# Predicted Effects of Sequence Swaps in a Nanobody Against the Transcriptional Regulator PksA

## Target surface and starting design

The surface covered by the binder is formed by helices and mixes charged side chains with small nonpolar ones. It belongs to PksA, an HTH-type transcriptional regulator, and the binder is a nanobody of 112 residues. All structures and outcomes reported here were computed from models; none was measured in an experiment.

Target sequence: MPKIVDAEARRQEVVQAVFRIIAGDGLERASLREVADEAGLAVGSVRHYFSSSDELLIYSFGVVIDRIAARLEAALASVEEAGPETSEQHHAVLNLLGQFLPLDEELAVDACVWMAFRHAARIKPVLAAEAERSHRTVAAIVGRLIMILSPGETDTQQTLVTEAERLLATMDGLCMHALLQPEWMTAEMCSDVLTAHLRSLRGVPAGS

Starting binder sequence: EVQLVESGGGLVQAGGSLRLSCVASGIISDDDIMAWYRQPPGNERDWVATIGRYAAYYADSVKGRFTVSRDNAKNTLYLQMNSLEPEDTATYYCWDLMKKIWGQGTLVTVSS

Predicted structure:
Amino acid sequence: MPKIVDAEARRQEVVQAVFRIIAGDGLERASLREVADEAGLAVGSVRHYFSSSDELLIYSFGVVIDRIAARLEAALASVEEAGPETSEQHHAVLNLLGQFLPLDEELAVDACVWMAFRHAARIKPVLAAEAERSHRTVAAIVGRLIMILSPGETDTQQTLVTEAERLLATMDGLCMHALLQPEWMTAEMCSDVLTAHLRSLRGVPAGS
Amino acid sequence: EVQLVESGGGLVQAGGSLRLSCVASGIISDDDIMAWYRQPPGNERDWVATIGRYAAYYADSVKGRFTVSRDNAKNTLYLQMNSLEPEDTATYYCWDLMKKIWGQGTLVTVSS
């Protein structure tokens, strides 16, 4: 078999360089040249796969969405595996929700990238489709989580959507607070807020 | 309403291969996050693989042996399973996250 550069592996190298730049220096620094330098590649090598900075950003945003979705899908399986209202389920839920938070070095990079792309999408129209996909994806997972945790309390589609969006808003807020105020919004503080939110979910009267 | 139907399961000896198909009755787009799950006999459902628009991810237990792919022109999700082990014995389900639908499942039995 001839020696062929694996295009997928090379795209992933470039995407990881984008993520490092975003996490360390900000999205505005992620030009083709800066990304090539960070990856240890010639600019022509990056341009072989991505014809513009916009194309690279769209692809990189899409990759982080897919990565987070897969992690959340895997974590959701553990929630379903645990028996209802057990300490095992509670820990699995906190672990699932923690995938959104900058609680370790890898998660912190993902959280930075997630926030940076979603904020940039307000101004850069080329990112709008992936921003919509990002919201729909995590809202769907959170909605499935709500159905598992409160099976009788989501009798209507509107109630399910409202609770899913409420939890997602809490997660986005915690993510932002933890990234911006890391000495105050510790992992313990985030866990406390999430626990309070989950208790309020279970305290909703039947028939609401 | 879109329905998902899995096929391609069966009995295979350890070390063998199978290719599972999940055919949708409607349009599947690249925007759909789709996944394979499996439920071993007497156990809970486990995540196997997820495929998004740009990337696919695998459970550690199947990484390097299984490959997920899709053909949107055929509205079909695939799971290529190689180097099968008895521990891979399960009913395999496909899942569409955005449409919130499960398939009916296809049984894979790996004999030693």
């Amino acid at each position: 078999m001839p020696k062929i550069v694996d295009a997928e592996a090379r795209r992933q190298e470039v995407v990881q360089a984008v993520f490092r730049i975003i996490a360390g220096d900000g999205l505005e620094r992620a030009s083709l040249r800066e990304v090539a330098d960070e990856a240890g590649l010639a600019v022509g090598s990056v341009r072989h796969y991505f014809s513009s900075s916009d194309e690279l950003l769209i692809y990189s945003f899409g990759v982080v969405i897919d990565r987070i979705a897969a992690r959340l899908e895997a974590a959701l399986a553990s929630v379903e595996e645990a028996g209802p209202e057990t300490s095992e389920q509670h820990h699995a839920v906190l672990n699932l929700l923690g995938q959104f938070l900058p609680l370790d070095e890898e998660l912190a990079v993902d959280a930075c990238v997630w926030m940076a792309f979603r904020h940039a999408a307000r101004i850069k129209p080329v990112l709008a489709a992936e921003a919509e996909r990002s919201h729909r994806t995590v809202a769907a997972i959170v909605g499935r989580l709500i159905m598992i945790l409160s099976p009788g309390e989501t009798d209507t589609q509107q109630t399910l959507v409202t609770e899913a969006e409420r939890l997602l808003a809490t997660m986005d807020g915690l993510c932002m607070h933890a990234l911006l105020q890391p000495e105050w919004m510790t992992a313990e503080m985030c866990s406390d807020v999430l626990t309070a939110h989950l208790r309020s979910l279970r305290g909703v009267p039947a028939g609401s | 309403e879109v329905q998902l139907v899995e096929s391609g399961g069966g009995l295979v000896q350890a070390g063998g291969s199978l290719r599972l198909s999940c055919v949708a009755s409607g349009i599947i787009s690249d925007d759909d996050i789709m996944a394979w799950y499996r439920q071993p006999p007497g156990n809970e459902r486990d995540w196997v693989a997820t495929i998004g628009r740009y990337a696919a991810y695998y459970a550690d237990s199947v990484k390097g042996r299984f490959t997920v792919s899709r053909d949107n022109a055929k509205n079909t999700l695939y799971l290529q399973m190689n180097s099968l082990e008895p521990e891979d014995t399960a009913t395999y389900y496909c899942w569409d996250l955005m449409k919130k639908i499960w398939g009916q499942g296809t049984l894979v039995t790996v004999s030693s």

Binder residues are numbered sequentially along the chain, not by an antibody scheme.

On the target, the acidic residues Asp66, Glu73, Glu81 and Glu130 lie among the basic residues Arg133, Arg136 and Arg144. Ala69, Ala70, Ala74, Ala140 and Ile141 supply nonpolar surface between them. In the starting model, the binder's first CDR loop placed Asp31 against Arg133 and Ile33 against Ala69. The second loop ran along Asp66, and the third reached Arg136, Ala140, Ile141 and Arg144. From the framework, the side chain of Tyr37 hydrogen-bonded to Glu73.

Each trial below was compared with the baseline, meaning the best design up to that point.

## 1. Trial 1: R53Y with Y54S

Two neighbouring residues of the second CDR loop were swapped together. Arg53 had formed a salt bridge with target Glu130, and its backbone had hydrogen-bonded to Asp66. Tyr54 had rested on Tyr59 and Gly62, also with a backbone hydrogen bond to Asp66.

The effect of R53Y with Y54S on target engagement was predicted to be a large reduction relative to the baseline, which stayed as it was. The model did not settle on a reliable placement, so no new contacts could be read. The pair removed both a positive charge and an aromatic ring, and this trial cannot say which loss mattered more.

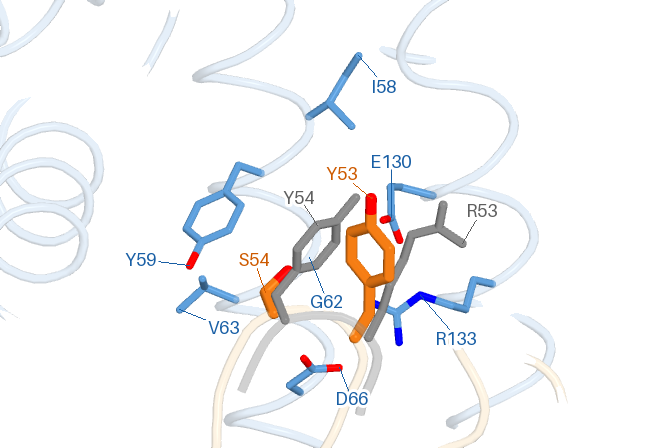
Close-up of R53Y and Y54S, with the old side chains in gray, the new ones in orange and target residues including Tyr59, Asp66 and Glu130 in blue. Dashes in these pictures mark polar contacts in a single prediction; the discussion ignores those that don't recur across predictions.

## 2. Trial 2: Y54N

Here Tyr54 was swapped alone, with Arg53 left in place. As before, the tyrosine lay against target Tyr59 and Gly62 while its backbone bonded to Asp66.

Given Y54N, the model expected much weaker binding, and the baseline was kept. Asn54 still touched Tyr59 and Gly62, added Val63 and retained the backbone hydrogen bond. Binder Arg53 now sat near Arg133, a like charge. Because the contact list is otherwise so similar, the likeliest reason is the loss of the large aromatic ring, which a small polar side chain cannot replace.

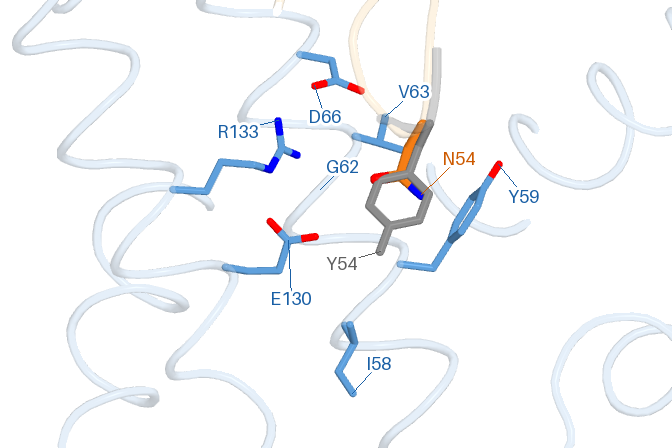
Close-up of Y54N beside target residues Tyr59, Gly62, Val63 and Asp66.

## 3. Trial 3: K100M

Lys100, in the third CDR loop, made only slight contact with target Gln157 and Leu160. The swap exchanged its charged end for a nonpolar side chain of similar length.

Tagged K100M, the binder was predicted to bind the target more readily, and the swap was carried forward into a new baseline. Met100 lay against Arg144 and Met147. Elsewhere, Trp95 gained a hydrogen bond to Glu73, and Met98 reached Thr137. A long, uncharged side chain probably suits the nonpolar surface of Met147 better than lysine does.

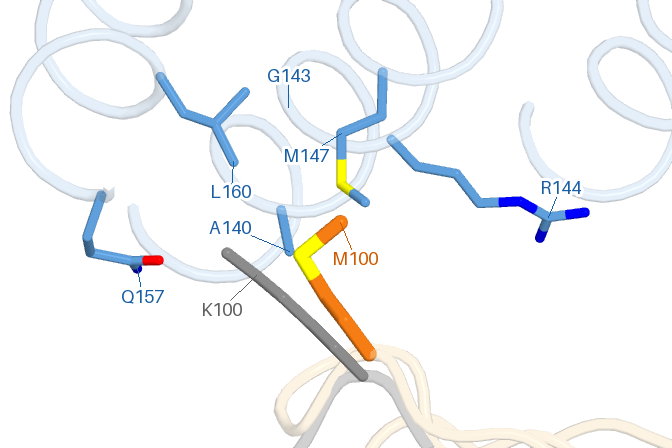
Close-up of K100M with target residues Arg144, Met147, Gln157 and Leu160.

## 4. Trial 4: G52T

Gly52, in the second CDR loop, has no side chain and only grazed target Asp66. The swap introduced a branched one.

The binder bearing G52T was predicted to stick to the target far worse than the baseline, which remained unchanged. No dependable pose emerged, so the new contacts are unknown. One plausible reason is that there is little room for a side chain where the loop passes the target.

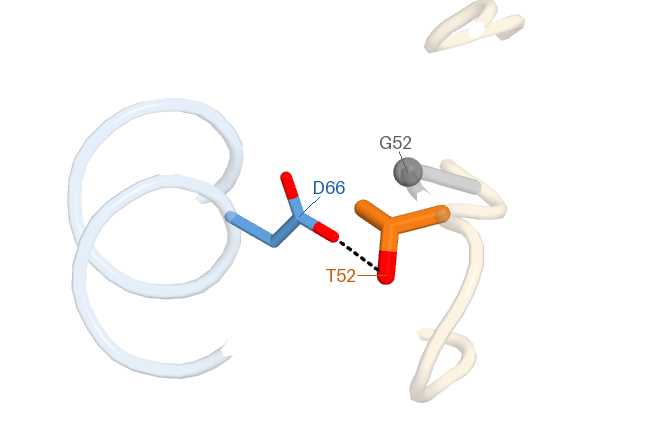
Close-up of G52T with target residue Asp66.

## 5. Trial 5: M100V

This trial returned to position 100, where the methionine from K100M touched target Arg144 and Met147. Valine is also nonpolar, but shorter.

Versus the baseline, M100V was predicted to bind worse, so Met100 was retained. Val100 kept no steady contact with the target, and the salt bridge between binder Asp31 and target Arg136 was lost as well. Valine is probably too short to reach the surface that methionine covered.

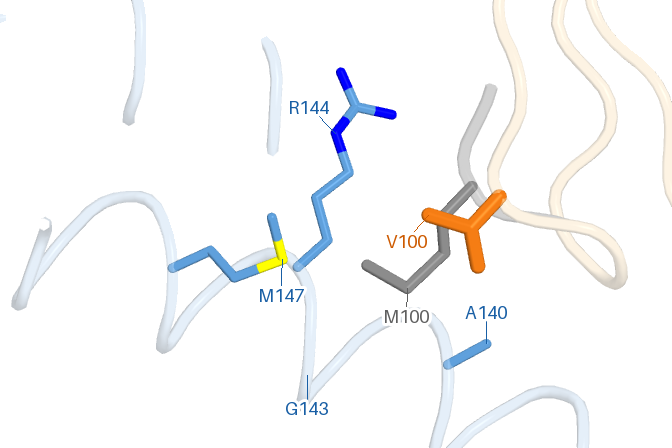
Close-up of M100V with target residues Ala140, Arg144 and Met147.

## 6. Trial 6: G52D

Gly52 was swapped again, this time for a negatively charged residue. The glycine's only neighbour on the target was Asp66, lightly touched.

The effect of G52D on target engagement was predicted to be a large reduction relative to the baseline, and glycine was kept. Once more the model gave no trustworthy placement. Added bulk could account for this result as it could for G52T, and here a negative charge near Asp66 may have made matters worse.

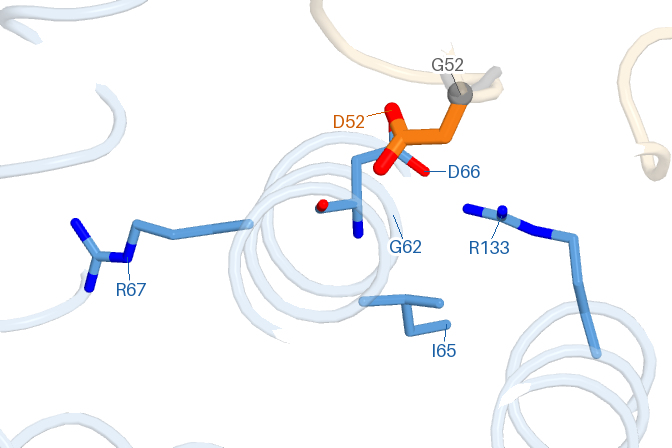
Close-up of G52D, laid onto the earlier design's pose, with target residues Asp66, Arg67 and Arg133.

## 7. Trial 7: W95D

Trp95 opens the third CDR loop. In the baseline it hydrogen-bonded to target Glu73 and lay against Arg144. The swap put a small acidic side chain between these two opposite charges.

Given W95D, the model expected improved binding, and the swap joined K100M in the new baseline. Asp95 formed a salt bridge with Arg144 but sat close to the like charge of Glu73. Binder Thr50 gained a hydrogen bond to Glu73 while Tyr37 lost its own to that side chain. Leu97 and the backbone of Asp96 both picked up contacts with Arg144. A small polar side chain may simply fit here better than bulky tryptophan; the mixed contacts do not settle the point.

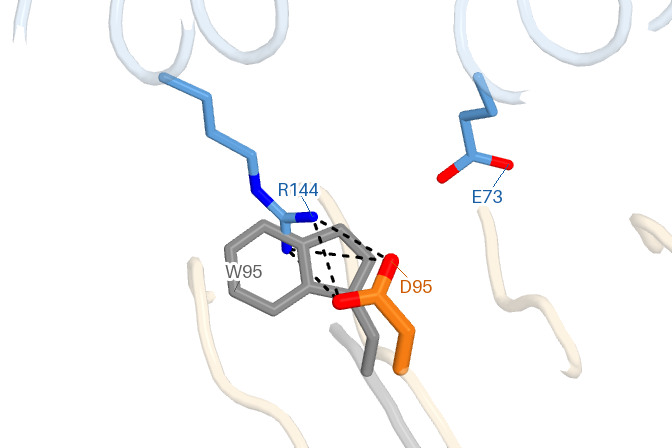
Close-up of W95D with target residues Glu73 and Arg144.

## 8. Trial 8: M98Y

Met98, near the middle of the third CDR loop, lay against target Arg136 and Thr137. Tyrosine is larger and brings both a ring and a hydroxyl group.

Tagged M98Y, the binder was predicted to bind the target about as before, and the baseline was left with Met98. Tyr98 touched the same two residues and added a hydrogen bond to Thr137, while Tyr54 gained contact with Val63. Both side chains can apparently cover this patch, and the extra bond brought no clear benefit.

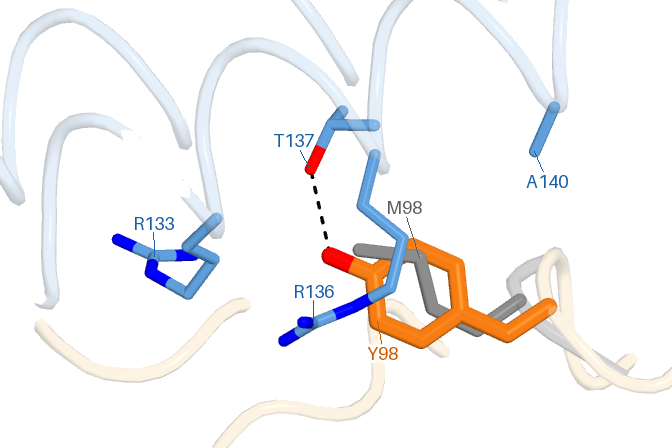
Close-up of M98Y with target residues Arg133, Arg136, Thr137 and Ala140.

## 9. Trial 9: L97Y

Leu97 sat against target Ala140, Ile141 and Arg144. The swap replaced this compact nonpolar side chain with a larger aromatic one.

The binder bearing L97Y was predicted to stick to the target worse than the baseline, so leucine stayed. Tyr97 kept Arg144 but turned to Glu73 and Leu76, giving up Ala140 and Ile141. The backbone hydrogen bond from Asp96 to Arg144 disappeared, although Ile33 gained contact with Thr137. Tyrosine was probably too large to fill the nonpolar site that leucine occupied.

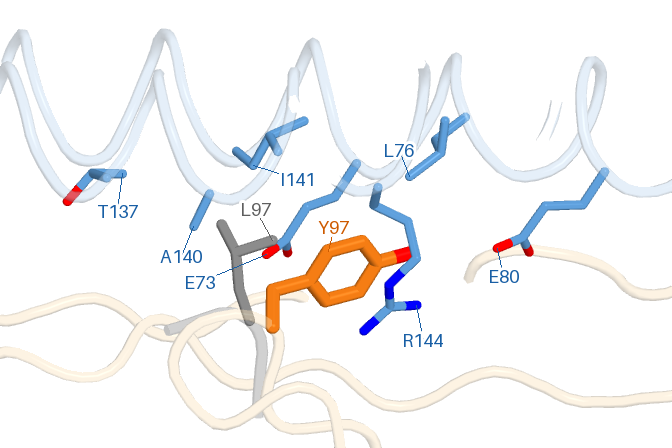
Close-up of L97Y with target residues Glu73, Leu76, Ala140, Ile141 and Arg144.

## 10. Trial 10: D95S

Asp95, carried forward from W95D, paired with target Arg144 and lay near Glu73. Serine is similarly small and polar but has no charge.

Versus the baseline, D95S was predicted to bind about equally well, and Asp95 was retained. Ser95 only grazed Glu73. Both the salt bridge and the backbone hydrogen bond from Asp96 to Arg144 were gone. Losing the attraction to Arg144 may have been offset by relief from the repulsion near Glu73. The salt bridge alone is therefore a doubtful explanation for the earlier gain with W95D.

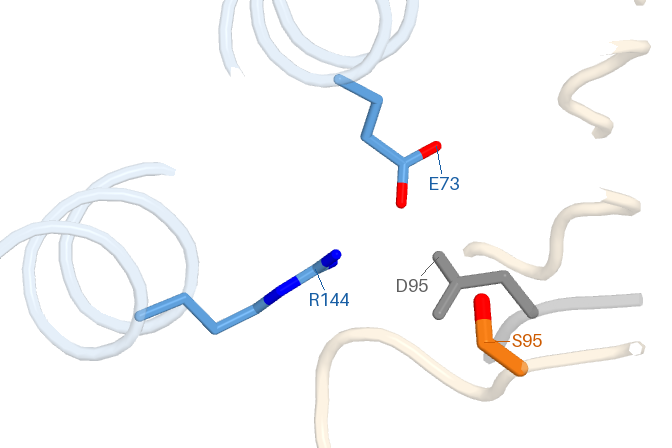
Close-up of D95S with target residues Glu73 and Arg144.

## 11. Trial 11: Y57F with I101L

Two separate positions changed together. Tyr57, in the second CDR loop, lay against target Asp66, Arg67 and Ala70. Ile101, at the end of the third, made slight contact with Arg144.

The effect of Y57F with I101L on target engagement was predicted to be an improvement relative to the baseline, and both swaps were carried forward. Phe57 touched the same three residues, Leu101 still only brushed Arg144, and Tyr54 gained contact with Glu130. Tyr57's hydroxyl had no listed hydrogen bond to the target, so removing it cost no recorded contact. Beyond that, the contacts do not explain the gain or show which swap produced it.

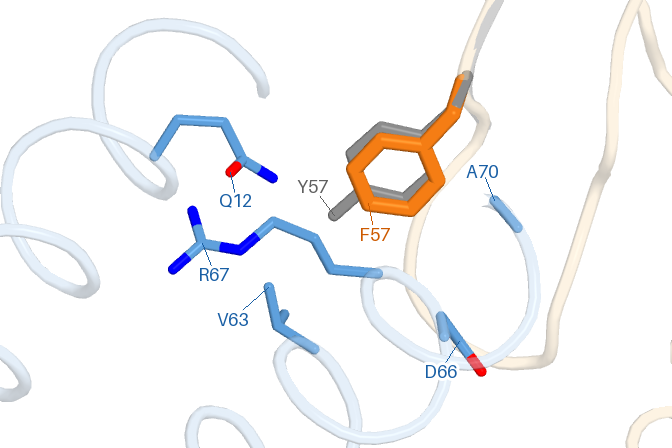
Close-up of Y57F with target residues Val63, Asp66, Arg67 and Ala70.

## 12. Trial 12: Y54R

By this stage Tyr54 touched target Tyr59, Gly62, Val63 and Glu130, and its backbone still bonded to Asp66. Arginine is long enough to cover similar ground and adds a positive charge.

Given Y54R, the model expected diminished binding, and Tyr54 was kept. Arg54 held Tyr59, Gly62 and Val63, preserved the backbone bond and formed a salt bridge with Glu130. Even so, binder Arg53 came near the like charge of Arg133, and Arg45 lost contact with Glu81. The new salt bridge probably did not make up for the missing aromatic ring.

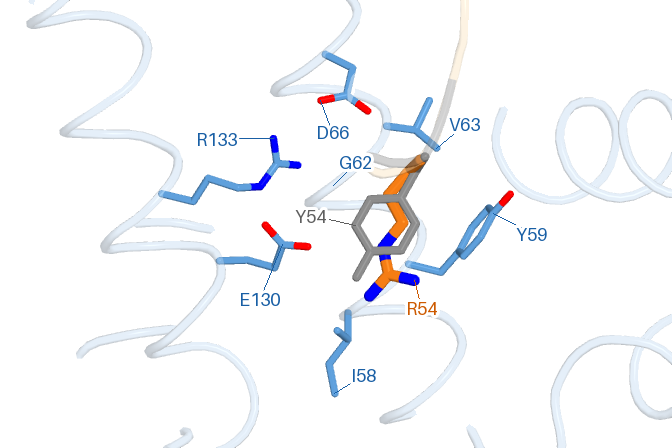
Close-up of Y54R with target residues Tyr59, Val63, Asp66, Glu130 and Arg133.

## 13. Trial 13: L97D

Leu97 now rested on target Ala140 and Ile141. The swap placed a negative charge at this nonpolar contact.

Tagged L97D, the binder was predicted to bind the target less readily, and the baseline did not change. Asp97 lost both nonpolar contacts and lay near the like charge of Glu73. Tyr37 regained a hydrogen bond to Glu73, but Thr50 lost one, and contacts from Arg45 to Glu81 and from Met98 to Thr137 also went. An acidic side chain is a poor chemical match for alanine and isoleucine, which probably explains the drop.

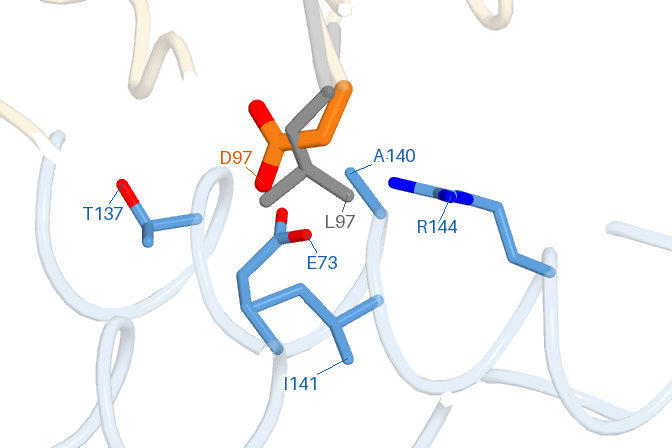
Close-up of L97D with target residues Glu73, Ala140, Ile141 and Arg144.

## 14. Trial 14: I33G with Y54K

This pair spanned two loops. Ile33, in the first, sat against target Ala69. Tyr54, in the second, covered Tyr59, Gly62, Val63 and Glu130, with its backbone bonded to Asp66.

The binder bearing I33G and Y54K was predicted to stick to the target far worse than the baseline, so neither swap was kept. No reliable pose was found. Glycine removes a nonpolar side chain and lysine removes an aromatic ring; either loss could contribute, and the trial does not separate them.

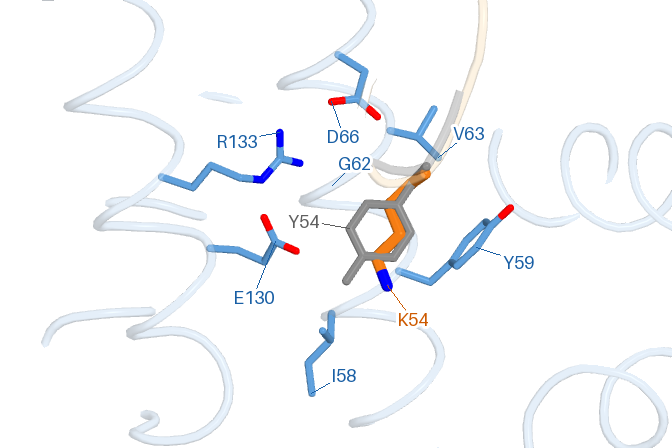
Close-up of Y54K with target residues Tyr59, Val63, Asp66 and Glu130.

## 15. Trial 15: G52D with L97F

G52D was tried again, now alongside a swap of Leu97 to phenylalanine. Gly52 grazed target Asp66, while Leu97 lay against Ala140 and Ile141.

Versus the baseline, G52D with L97F was predicted to bind far worse, and both original residues stayed. The model again failed to place the binder dependably. G52D alone had already brought a large predicted loss, so it may account for this one, and the effect of Phe97 remains unknown.

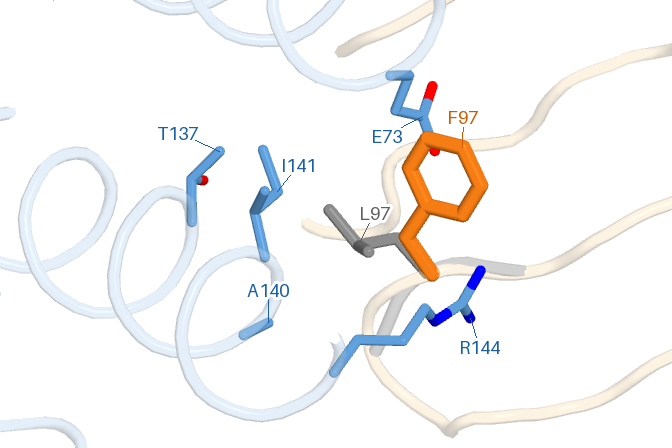
Close-up of L97F, laid onto the earlier design's pose, with target residues Ala140, Ile141 and Arg144.

## 16. Trial 16: Y54D

Tyr54 was swapped alone once more, this time for an acidic residue. Its contacts were still Tyr59, Gly62, Val63 and Glu130 on the target, plus the backbone bond to Asp66.

The effect of Y54D on target engagement was predicted to be a large reduction relative to the baseline, which kept its tyrosine. Asp54 retained Gly62, Val63 and the backbone bond, and formed a salt bridge with Arg133. It lost Tyr59, however, and sat near the like charges of Asp66 and Glu130. That repulsion, added to the loss of the ring, is the probable cause.

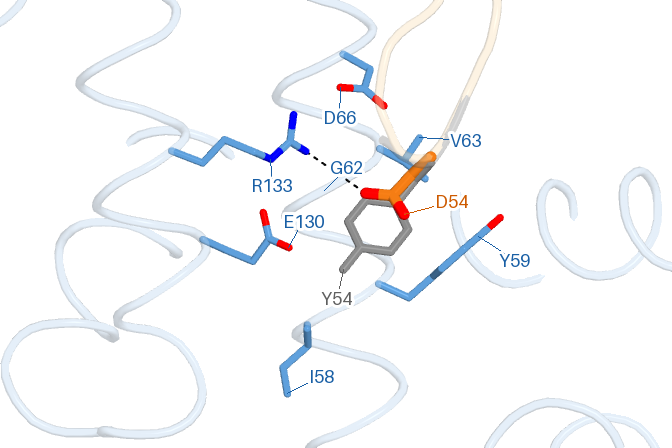
Close-up of Y54D with target residues Tyr59, Asp66, Glu130 and Arg133.

## 17. Trial 17: I33Y

Ile33 sat against target Ala69 from the first CDR loop. Tyrosine is larger and can also form hydrogen bonds.

Given I33Y, the model expected greatly diminished binding, and Ile33 was retained. Tyr33 hydrogen-bonded to Asp66 and Arg133 and touched Asp66, Ala69 and Thr137. Meanwhile, Asp31 lost its contact with Arg133, Leu97 lost Ala140, and Arg53 came near Arg133. The larger side chain probably disturbed its neighbours at a greater cost than its new bonds repaid.

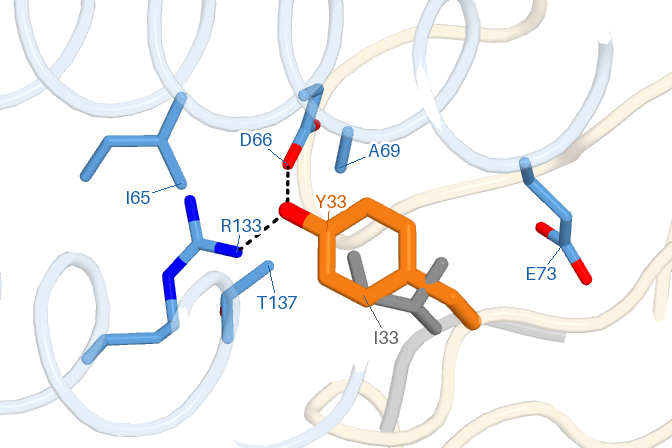
Close-up of I33Y with target residues Asp66, Ala69, Arg133 and Thr137.

## Final design

The best design overall carried K100M, W95D, Y57F and I101L, and was predicted to bind far better than the starting design.

Final binder sequence: EVQLVESGGGLVQAGGSLRLSCVASGIISDDDIMAWYRQPPGNERDWVATIGRYAAFYADSVKGRFTVSRDNAKNTLYLQMNSLEPEDTATYYCDDLMKMLWGQGTLVTVSS

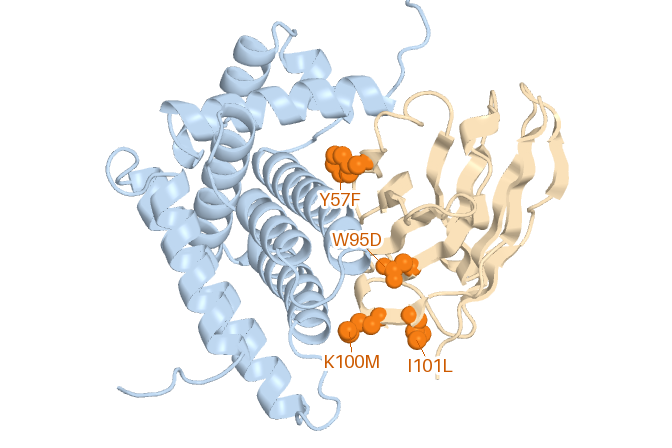
The whole final complex, with the target in pale blue, the binder in pale orange and the side chains that differ from the start shown as orange spheres.

## What this target wants from a binder

The predictions favor an aromatic residue at binder position 54, over target Tyr59, Gly62 and Val63. Asparagine, arginine and aspartate each did worse there alone, even when they kept several contacts or gained a salt bridge. Position 52, beside Asp66, favors glycine, since both side chains tried there brought large losses.

Two positions favor compact nonpolar side chains: isoleucine at 33, against Ala69, and leucine at 97, against Ala140 and Ile141. Tyrosine did worse at both. Position 100 favors a long nonpolar side chain that reaches Arg144 and Met147, with methionine ahead of both lysine and valine.

Position 95, between Glu73 and Arg144, favors a small polar residue over tryptophan, with no clear preference between aspartate and serine. Position 98 accepts methionine or tyrosine against Arg136 and Thr137. Phenylalanine at 57 and leucine at 101 are favored only as a pair.

The predictions advise against adding negative charge near Asp66 and Glu130, and against replacing nonpolar contacts with charge. They also caution against counting contacts: several swaps gained hydrogen bonds or salt bridges and were still predicted to bind no better, or worse.